# Shaping a nanobody against HypA

The target is HypA from Bacteroidota, a hydrogenase maturation factor from a family that helps deliver nickel to hydrogenases. The site of interest combines one face of a helix with neighbouring strands and loops, presenting both hydrophobic and charged side chains.

Target sequence: MKKKHMHELSIAVNIVEIAEEEAKRAGVGEVLEITLEIGSLSGIVREALEFALGEAKKDSVLQNSEIKITEIKAMAKCSSCGNEFEAREVYDPCTKCDNPFSDIISGKDLVVRSIVI

Starting nanobody sequence: EVQLVESGGGLVQPGGSLRLSCAASGRLFRRLSTAWFRQAPGQEREFVAGIRASDGSTLYADSVRGRFTNSRDNSKNTLYLQMNSLRAEDTAVYYCAAVLIAVGYDTKYASGYNYWGQGTLVTVSS

Predicted starting complex, target first:
Amino acid sequence: MKKKHMHELSIAVNIVEIAEEEAKRAGVGEVLEITLEIGSLSGIVREALEFALGEAKKDSVLQNSEIKITEIKAMAKCSSCGNEFEAREVYDPCTKCDNPFSDIISGKDLVVRSIVI
Amino acid sequence: EVQLVESGGGLVQPGGSLRLSCAASGRLFRRLSTAWFRQAPGQEREFVAGIRASDGSTLYADSVRGRFTNSRDNSKNTLYLQMNSLRAEDTAVYYCAAVLIAVGYDTKYASGYNYWGQGTLVTVSS
């Protein structure tokens, strides 16, 4: 169904709200730049987020801001041998010992890295 | 930007108590997911306790559950770690860490945090 687009739009609205709070703290009406990090296992598609931000930023402190997006590769740690490796999928086996069980230790989030006023 | 400053470390005897504080700068405090980590000599940084920004829920490492209490005071932009029943193995430099998460969950891994304090030393010794 077309409701999948609500996920990225809700995210974009949240990002605008974060920027609005910071601009209010600093006493300014515009943000110069915001930098976002998207983990490869976050479930967020960069292009969909960019589209949603284009709509959500209208009439906000982000309307004329530079929006930078960085994609971060997810990392896992093998539950057997402790090897840390890039996880392209949740079930990727350890690159050292082939064990299928690992913890995803980073790359599952969307993070606001910086806001420049 | 977020700055974190830990305090409250010191020398205590086994079985004693100590309260660590982490003062956070910035207006985005309520949006931070936060954690305490510790690092003993020759060891990797180890997760101790965390508070998730999205719902205020807390998580504890098994090694400290029941002995440590993590909390926050939004009016003072301060995080606390109450450490009771201290043991020699709790000796470490304790770090406050934070991340501004738009979507996702706080993690028990140091790589998930991008703001760090300088650390405060806790020594548990007879």

Every structure and every change in binding described here comes from prediction, not measurement. Residues are numbered sequentially along each chain, without an antibody numbering scheme. Each variant is made from the running best, which is initially the starting nanobody. This binder meets the target through two of its variable loops, CDR1 and CDR3.

## The middle of CDR3

What happens with alanine in place of the binder's Gly104? The modelled interface deteriorates sharply, and the starting design remains the running best. Gly104 only grazes the target's Asp109, yet with alanine the binder can no longer be placed reliably. So slight a contact does not explain the loss. The loop may need a backbone shape that glycine adopts easily, or it may lack room for a methyl group.

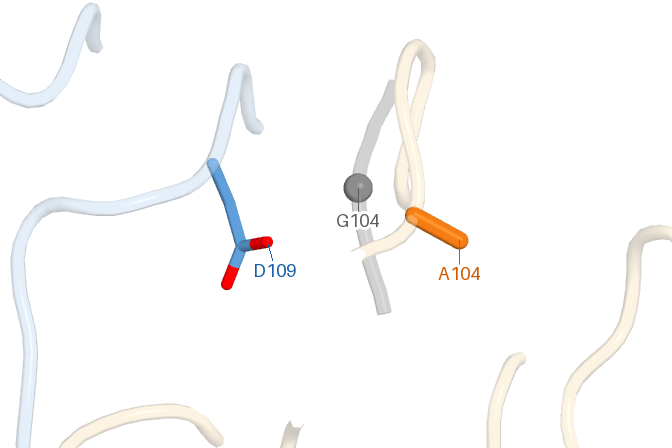
Alanine in place of Gly104 near the target's Asp109, with the old side chain in gray, the new one in orange and target residues in blue. Here and below, any dashes link polar atoms that lie close in one sampled model; the text counts only contacts that most of the models share.

What about glycine in place of the neighbouring Val103? This replacement is predicted to strengthen binding, and it is carried forward. Valine rests against the target's Ile11 and Ile44 while its backbone hydrogen-bonds to that of the target's Leu110. Glycine gives up the side-chain contacts but keeps the backbone bond.

Nearby, the binder's Ala102 gains contact with the target's Ile15, and the binder's Tyr105 trades a backbone hydrogen bond to the target's Asp109 for one with the backbone of the target's Lys108. A plausible reading is that glycine lets the loop settle more closely along the target.

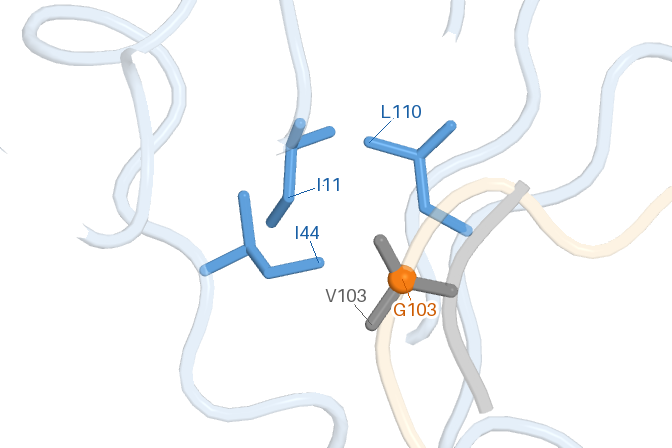
Glycine in place of Val103, with the target's Ile11, Ile44 and Leu110.

## CDR1 and CDR3 across the helix and strand

How does the binder fare with tyrosine in place of Arg31 in CDR1, together with leucine in place of Tyr105 in CDR3? The variant scores above the running best and takes its place, so both replacements stay.

On the target's helix, the binder's Arg31 forms a salt bridge with Glu17, hydrogen-bonds to Asn14 and touches Ile18. Tyrosine lies against the same residues and hydrogen-bonds to Glu17, a natural role for a broad ring with a polar tip. Leu105 preserves its predecessor's contact and backbone bond with the target's Lys108, while the binder's Arg30 picks up a salt bridge to the target's Glu17. The contacts change more at position 31 than at 105, but neither replacement can be credited alone.

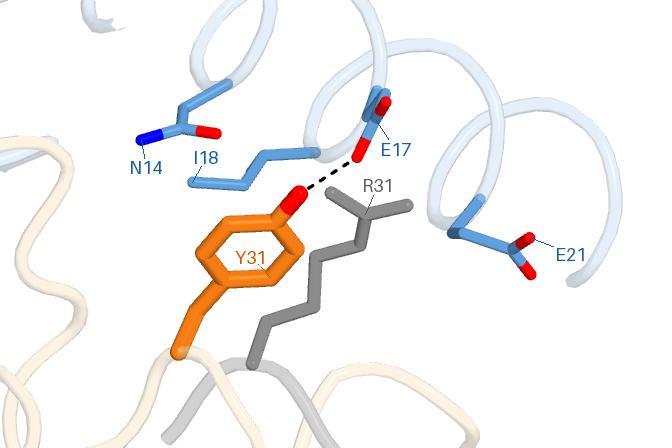
Tyrosine in place of Arg31, with the target's Asn14, Glu17, Ile18 and Glu21.

Suppose CDR3 has isoleucine in place of Gly103 and tryptophan in place of Asn114: what follows? The pair is predicted to weaken binding greatly and is dropped. In the running best, Gly103 bonds to the backbone of the target's Leu110, and Asn114 hydrogen-bonds to the target's Arg113. The variant has no dependable bound arrangement. Isoleucine may undo the benefit of removing valine, and tryptophan may be too bulky for asparagine's polar role, but their effects cannot be separated.

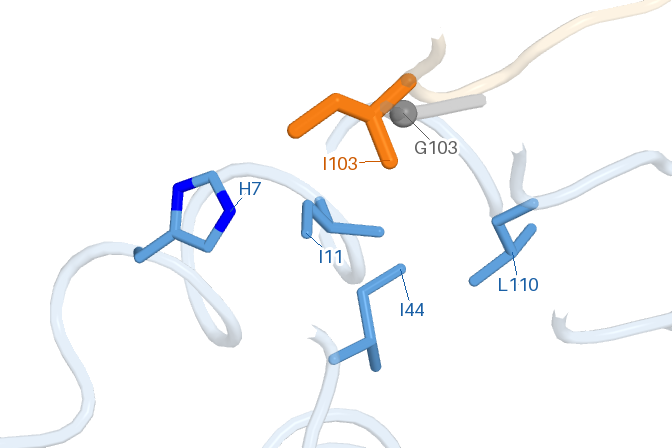
Isoleucine in place of Gly103, with the target's His7, Ile11, Ile44 and Leu110.

What comes of methionine in place of Leu28 in CDR1, along with glycine in place of Val99 in CDR3? This variant scores far below the running best, and its position on the target is uncertain. Leu28 normally leans on the target's Ile18 and Glu21, while Val99 meets the target's Val111. Hydrophobic contact may therefore suffer on both the helix and the strand, although either replacement alone could be responsible.

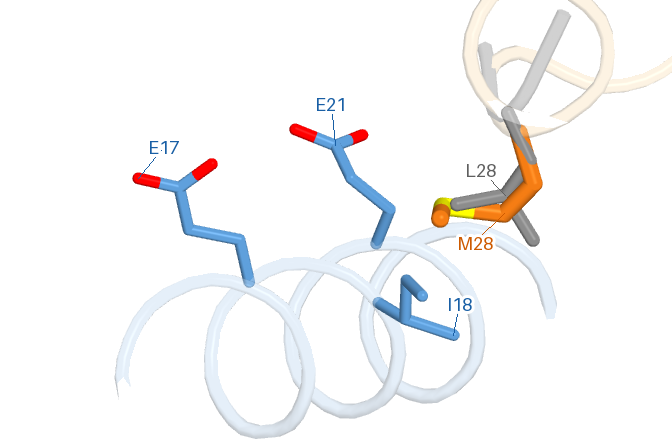
Methionine in place of Leu28, with the variant laid onto the earlier design's pose beside the target's Glu17, Ile18 and Glu21.

And valine in place of Ala102, in CDR3? It is predicted to diminish binding, so alanine stays. Alanine touches the target's Ile15 and uses its backbone to bond to the target's Asn14 and Leu110. Valine reaches more of the target's hydrophobic surface, meeting Ile11, Ile15, Leu110 and Val112, and keeps the bond to Leu110. However, the bond to Asn14 disappears, as does the contact between the binder's Leu28 and the target's Glu21. The branched side chain may nudge the binder out of its preferred seat, a reminder that touching more need not mean fitting better.

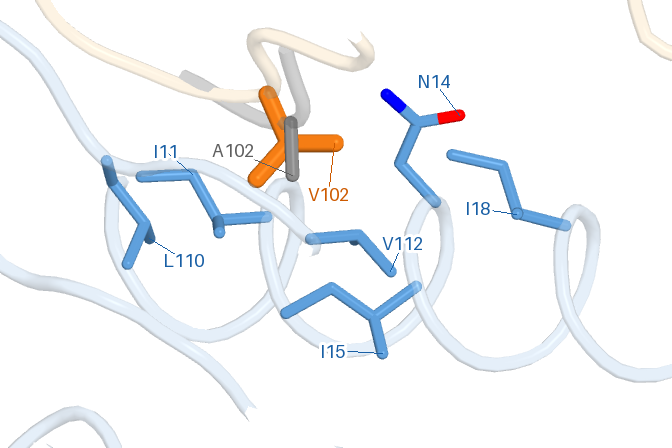
Valine in place of Ala102, with the target's Ile11, Asn14, Ile15, Ile18, Leu110 and Val112.

What should we expect from phenylalanine in place of Leu28, combined with lysine in place of Asn114? The modelled interface deteriorates severely, and neither is kept. No trustworthy placement emerges to show what becomes of leucine's contacts with the target's helix or asparagine's bonds to the target's Arg113. A rigid ring could crowd the helix, and lysine could be repelled by the arginine, but both explanations are conjecture.

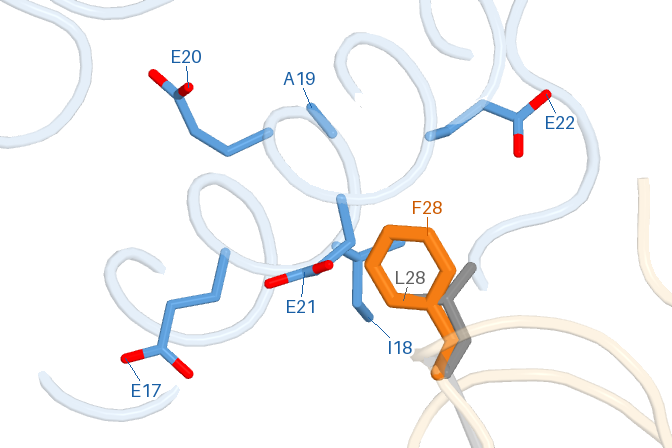
Phenylalanine in place of Leu28, with the variant laid onto the earlier design's pose beside the target's Glu17 through Glu22.

## CDR3 along the target's Ile105 to Val112

Does alanine in place of the binder's Asp106 make a difference? It does: the variant scores below the running best and is set aside. Either residue merely brushes the target's Asp109, and the variant even gains contacts elsewhere, including a backbone bond between the binder's Lys108 and the target's Ile105. The contacts do not account for this result.

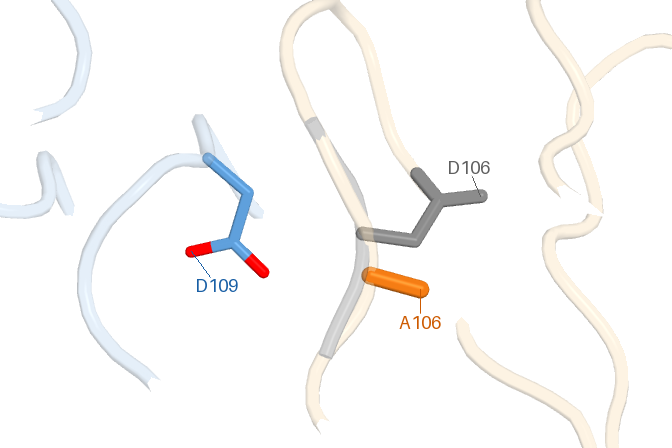
Alanine in place of Asp106, near the target's Asp109.

How about asparagine in place of Leu105? Predicted binding is essentially unchanged, and leucine stays. Asparagine loses leucine's side-chain contact with the target's Lys108 but retains the backbone hydrogen bond to it, while other contacts come and go around the interface. This suggests that the backbone matters more here than the side chain.

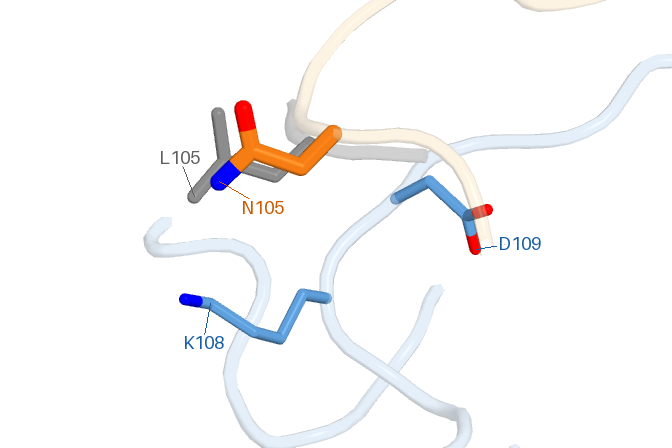
Asparagine in place of Leu105, with the target's Lys108 and Asp109.

What if the same position is charged, with aspartate in place of Leu105? The variant scores about level with the running best and is not adopted. Aspartate keeps the backbone bond and forms a salt bridge with the target's Lys108. Pairing charges means giving up some of their favorable interactions with water, which may be why the bridge brings no clear gain.

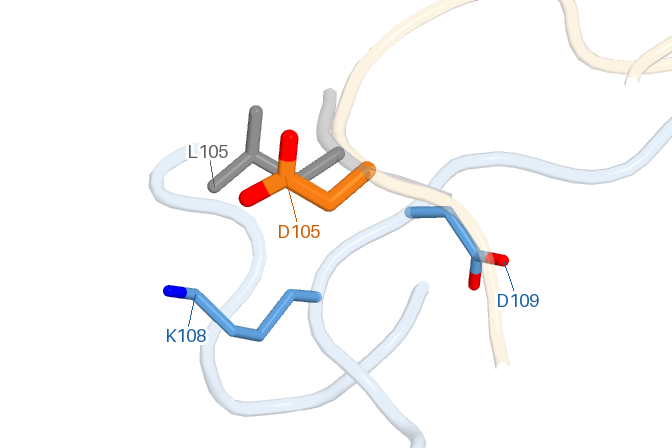
Aspartate in place of Leu105, with the target's Lys108 and Asp109.

Where does arginine in place of Ile101 leave the binder? The modelled interface improves, and this variant becomes the running best. Isoleucine sets a nonpolar side chain against the target's negatively charged Asp109. Arginine maintains that contact and adds a salt bridge.

The binder's Leu100 also gains contact with the target's Ile18 and Val112, although the salt bridge from Arg30 to the target's Glu17 and the bond from Ala102 to the target's Asn14 are lost. The better charge match probably helps, perhaps together with the closer fit of Leu100.

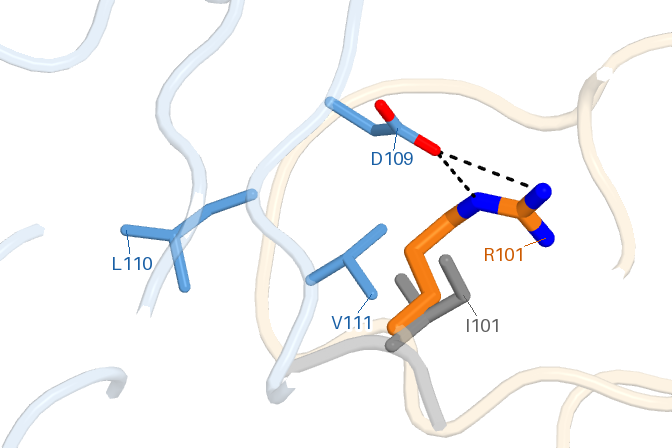
Arginine in place of Ile101, with the target's Asp109, Leu110 and Val111.

With Arg101 present, how does asparagine in place of Leu105 behave? The modelled interface holds steady, and the running best is retained. This time asparagine keeps both the backbone bond and the close contact with the target's Lys108, and nothing shifts elsewhere.

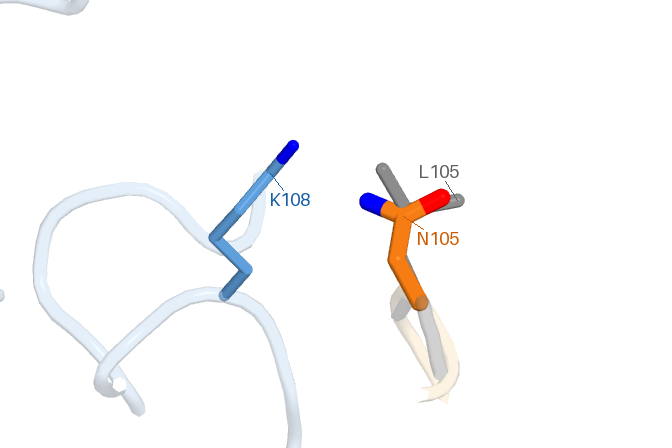
Asparagine in place of Leu105, beside the target's Lys108.

What does arginine in place of Leu100 do? It is predicted to diminish binding drastically, so leucine remains. Leucine nestles against Ile18 of the target's helix and Val112 of its strand. Arginine retains the Ile18 contact and the backbone bond to Val112, but loses the side-chain fit against Val112.

CDR1 loosens too: Arg27 loses its salt bridge to the target's Glu21, and Leu28 parts from the target's Ile18. This hydrophobic patch seems a poor home for a long, charged side chain, even though the adjacent binder position welcomes one.

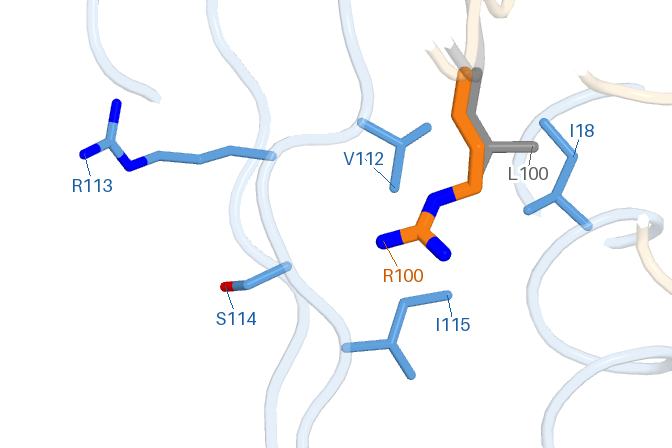
Arginine in place of Leu100, with the target's Ile18 and Val112 through Ile115.

Does the branching of a side chain matter, as with isoleucine in place of Leu105? Predicted binding hardly moves, and leucine is kept. Isoleucine makes the same contact and backbone bond with the target's Lys108, consistent with a position that accepts varied side chains.

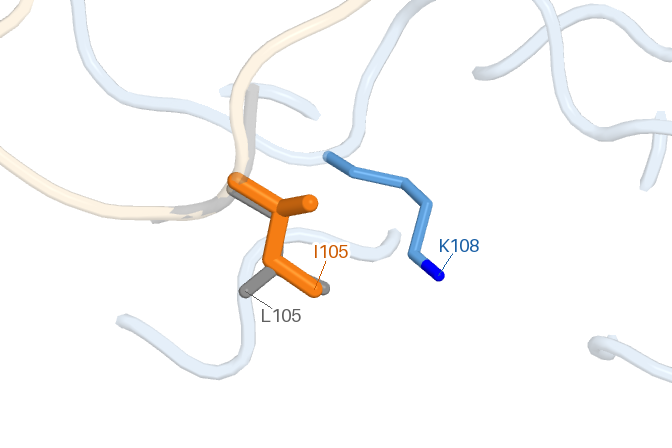
Isoleucine in place of Leu105, beside the target's Lys108.

What is the effect of serine in place of Thr107? The variant scores about the same as the running best, which keeps its threonine. Both residues only skim the target's Ile105, so threonine's extra methyl group appears to contribute little.

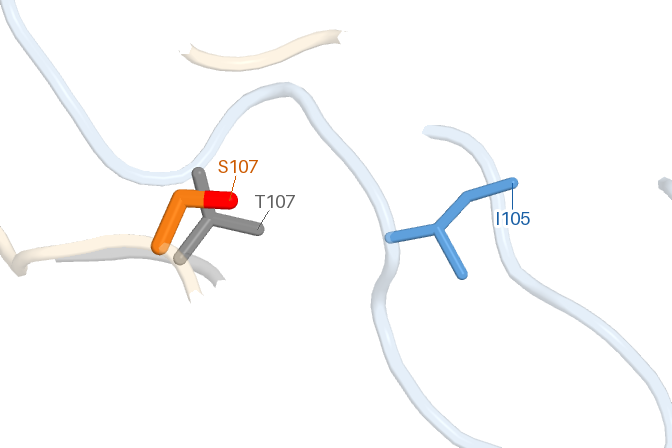
Serine in place of Thr107, near the target's Ile105.

How does the loop respond to arginine in place of Gly104? The replacement is predicted to weaken binding severely and is discarded. Glycine makes only glancing contact with the target's Ile44, Lys108 and Asp109. Arginine finds a hydrogen bond to the backbone of the target's Ser42, but the flanking binder residues, Gly103 and Leu105, lose their backbone bonds to the target's Leu110 and Lys108. Since alanine also fares badly here, the likely requirement is glycine's small size or backbone freedom.

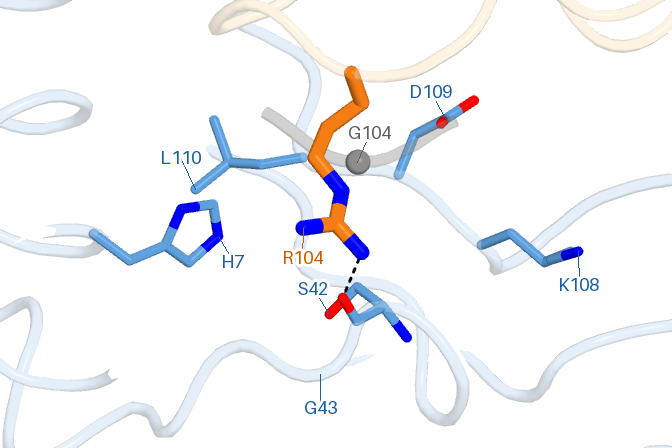
Arginine in place of Gly104, with the target's His7, Ser42, Gly43 and Lys108 through Leu110.

## The whole interface

The best design overall carries tyrosine in place of Arg31, arginine in place of Ile101, glycine in place of Val103 and leucine in place of Tyr105. It scores far above the starting nanobody, and its interface is predicted with confidence.

Final nanobody sequence: EVQLVESGGGLVQPGGSLRLSCAASGRLFRYLSTAWFRQAPGQEREFVAGIRASDGSTLYADSVRGRFTNSRDNSKNTLYLQMNSLRAEDTAVYYCAAVLRAGGLDTKYASGYNYWGQGTLVTVSS

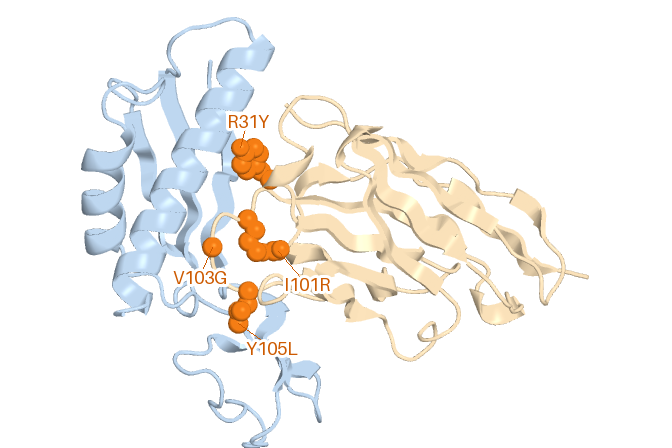
The final complex, with the target in pale blue, the binder in pale orange and the side chains that differ from the start as orange spheres.

What, then, does HypA want from a binder? The predictions favor a CDR3 that pairs backbone to backbone with the target, joining binder position 100 to Val112, positions 102 and 103 to Leu110, and position 105 to Lys108. Along this stretch they favor hydrophobic leucine at 100, positive arginine at 101 opposite the target's Asp109, and then very small residues: alanine at 102 and glycine at 103 and 104. Position 105 accepts leucine, isoleucine, asparagine or aspartate about equally, and 107 accepts threonine or serine. Aspartate is preferred to alanine at 106, for reasons that remain unclear.

In the favored model, the binder's Leu28 and Tyr31 cover the target's helix, and Arg27 pairs with the target's Glu21. The binder's Val99, Tyr109 and Asn114 meet the target's strands at Val111, Asp103 and Arg113, respectively. None of these binder positions is varied alone, so their individual needs are less certain.

The predictions argue against added bulk at positions 102 to 104, against arginine in the hydrophobic seat at 100, and against gaining a side-chain contact at the expense of the backbone pairing.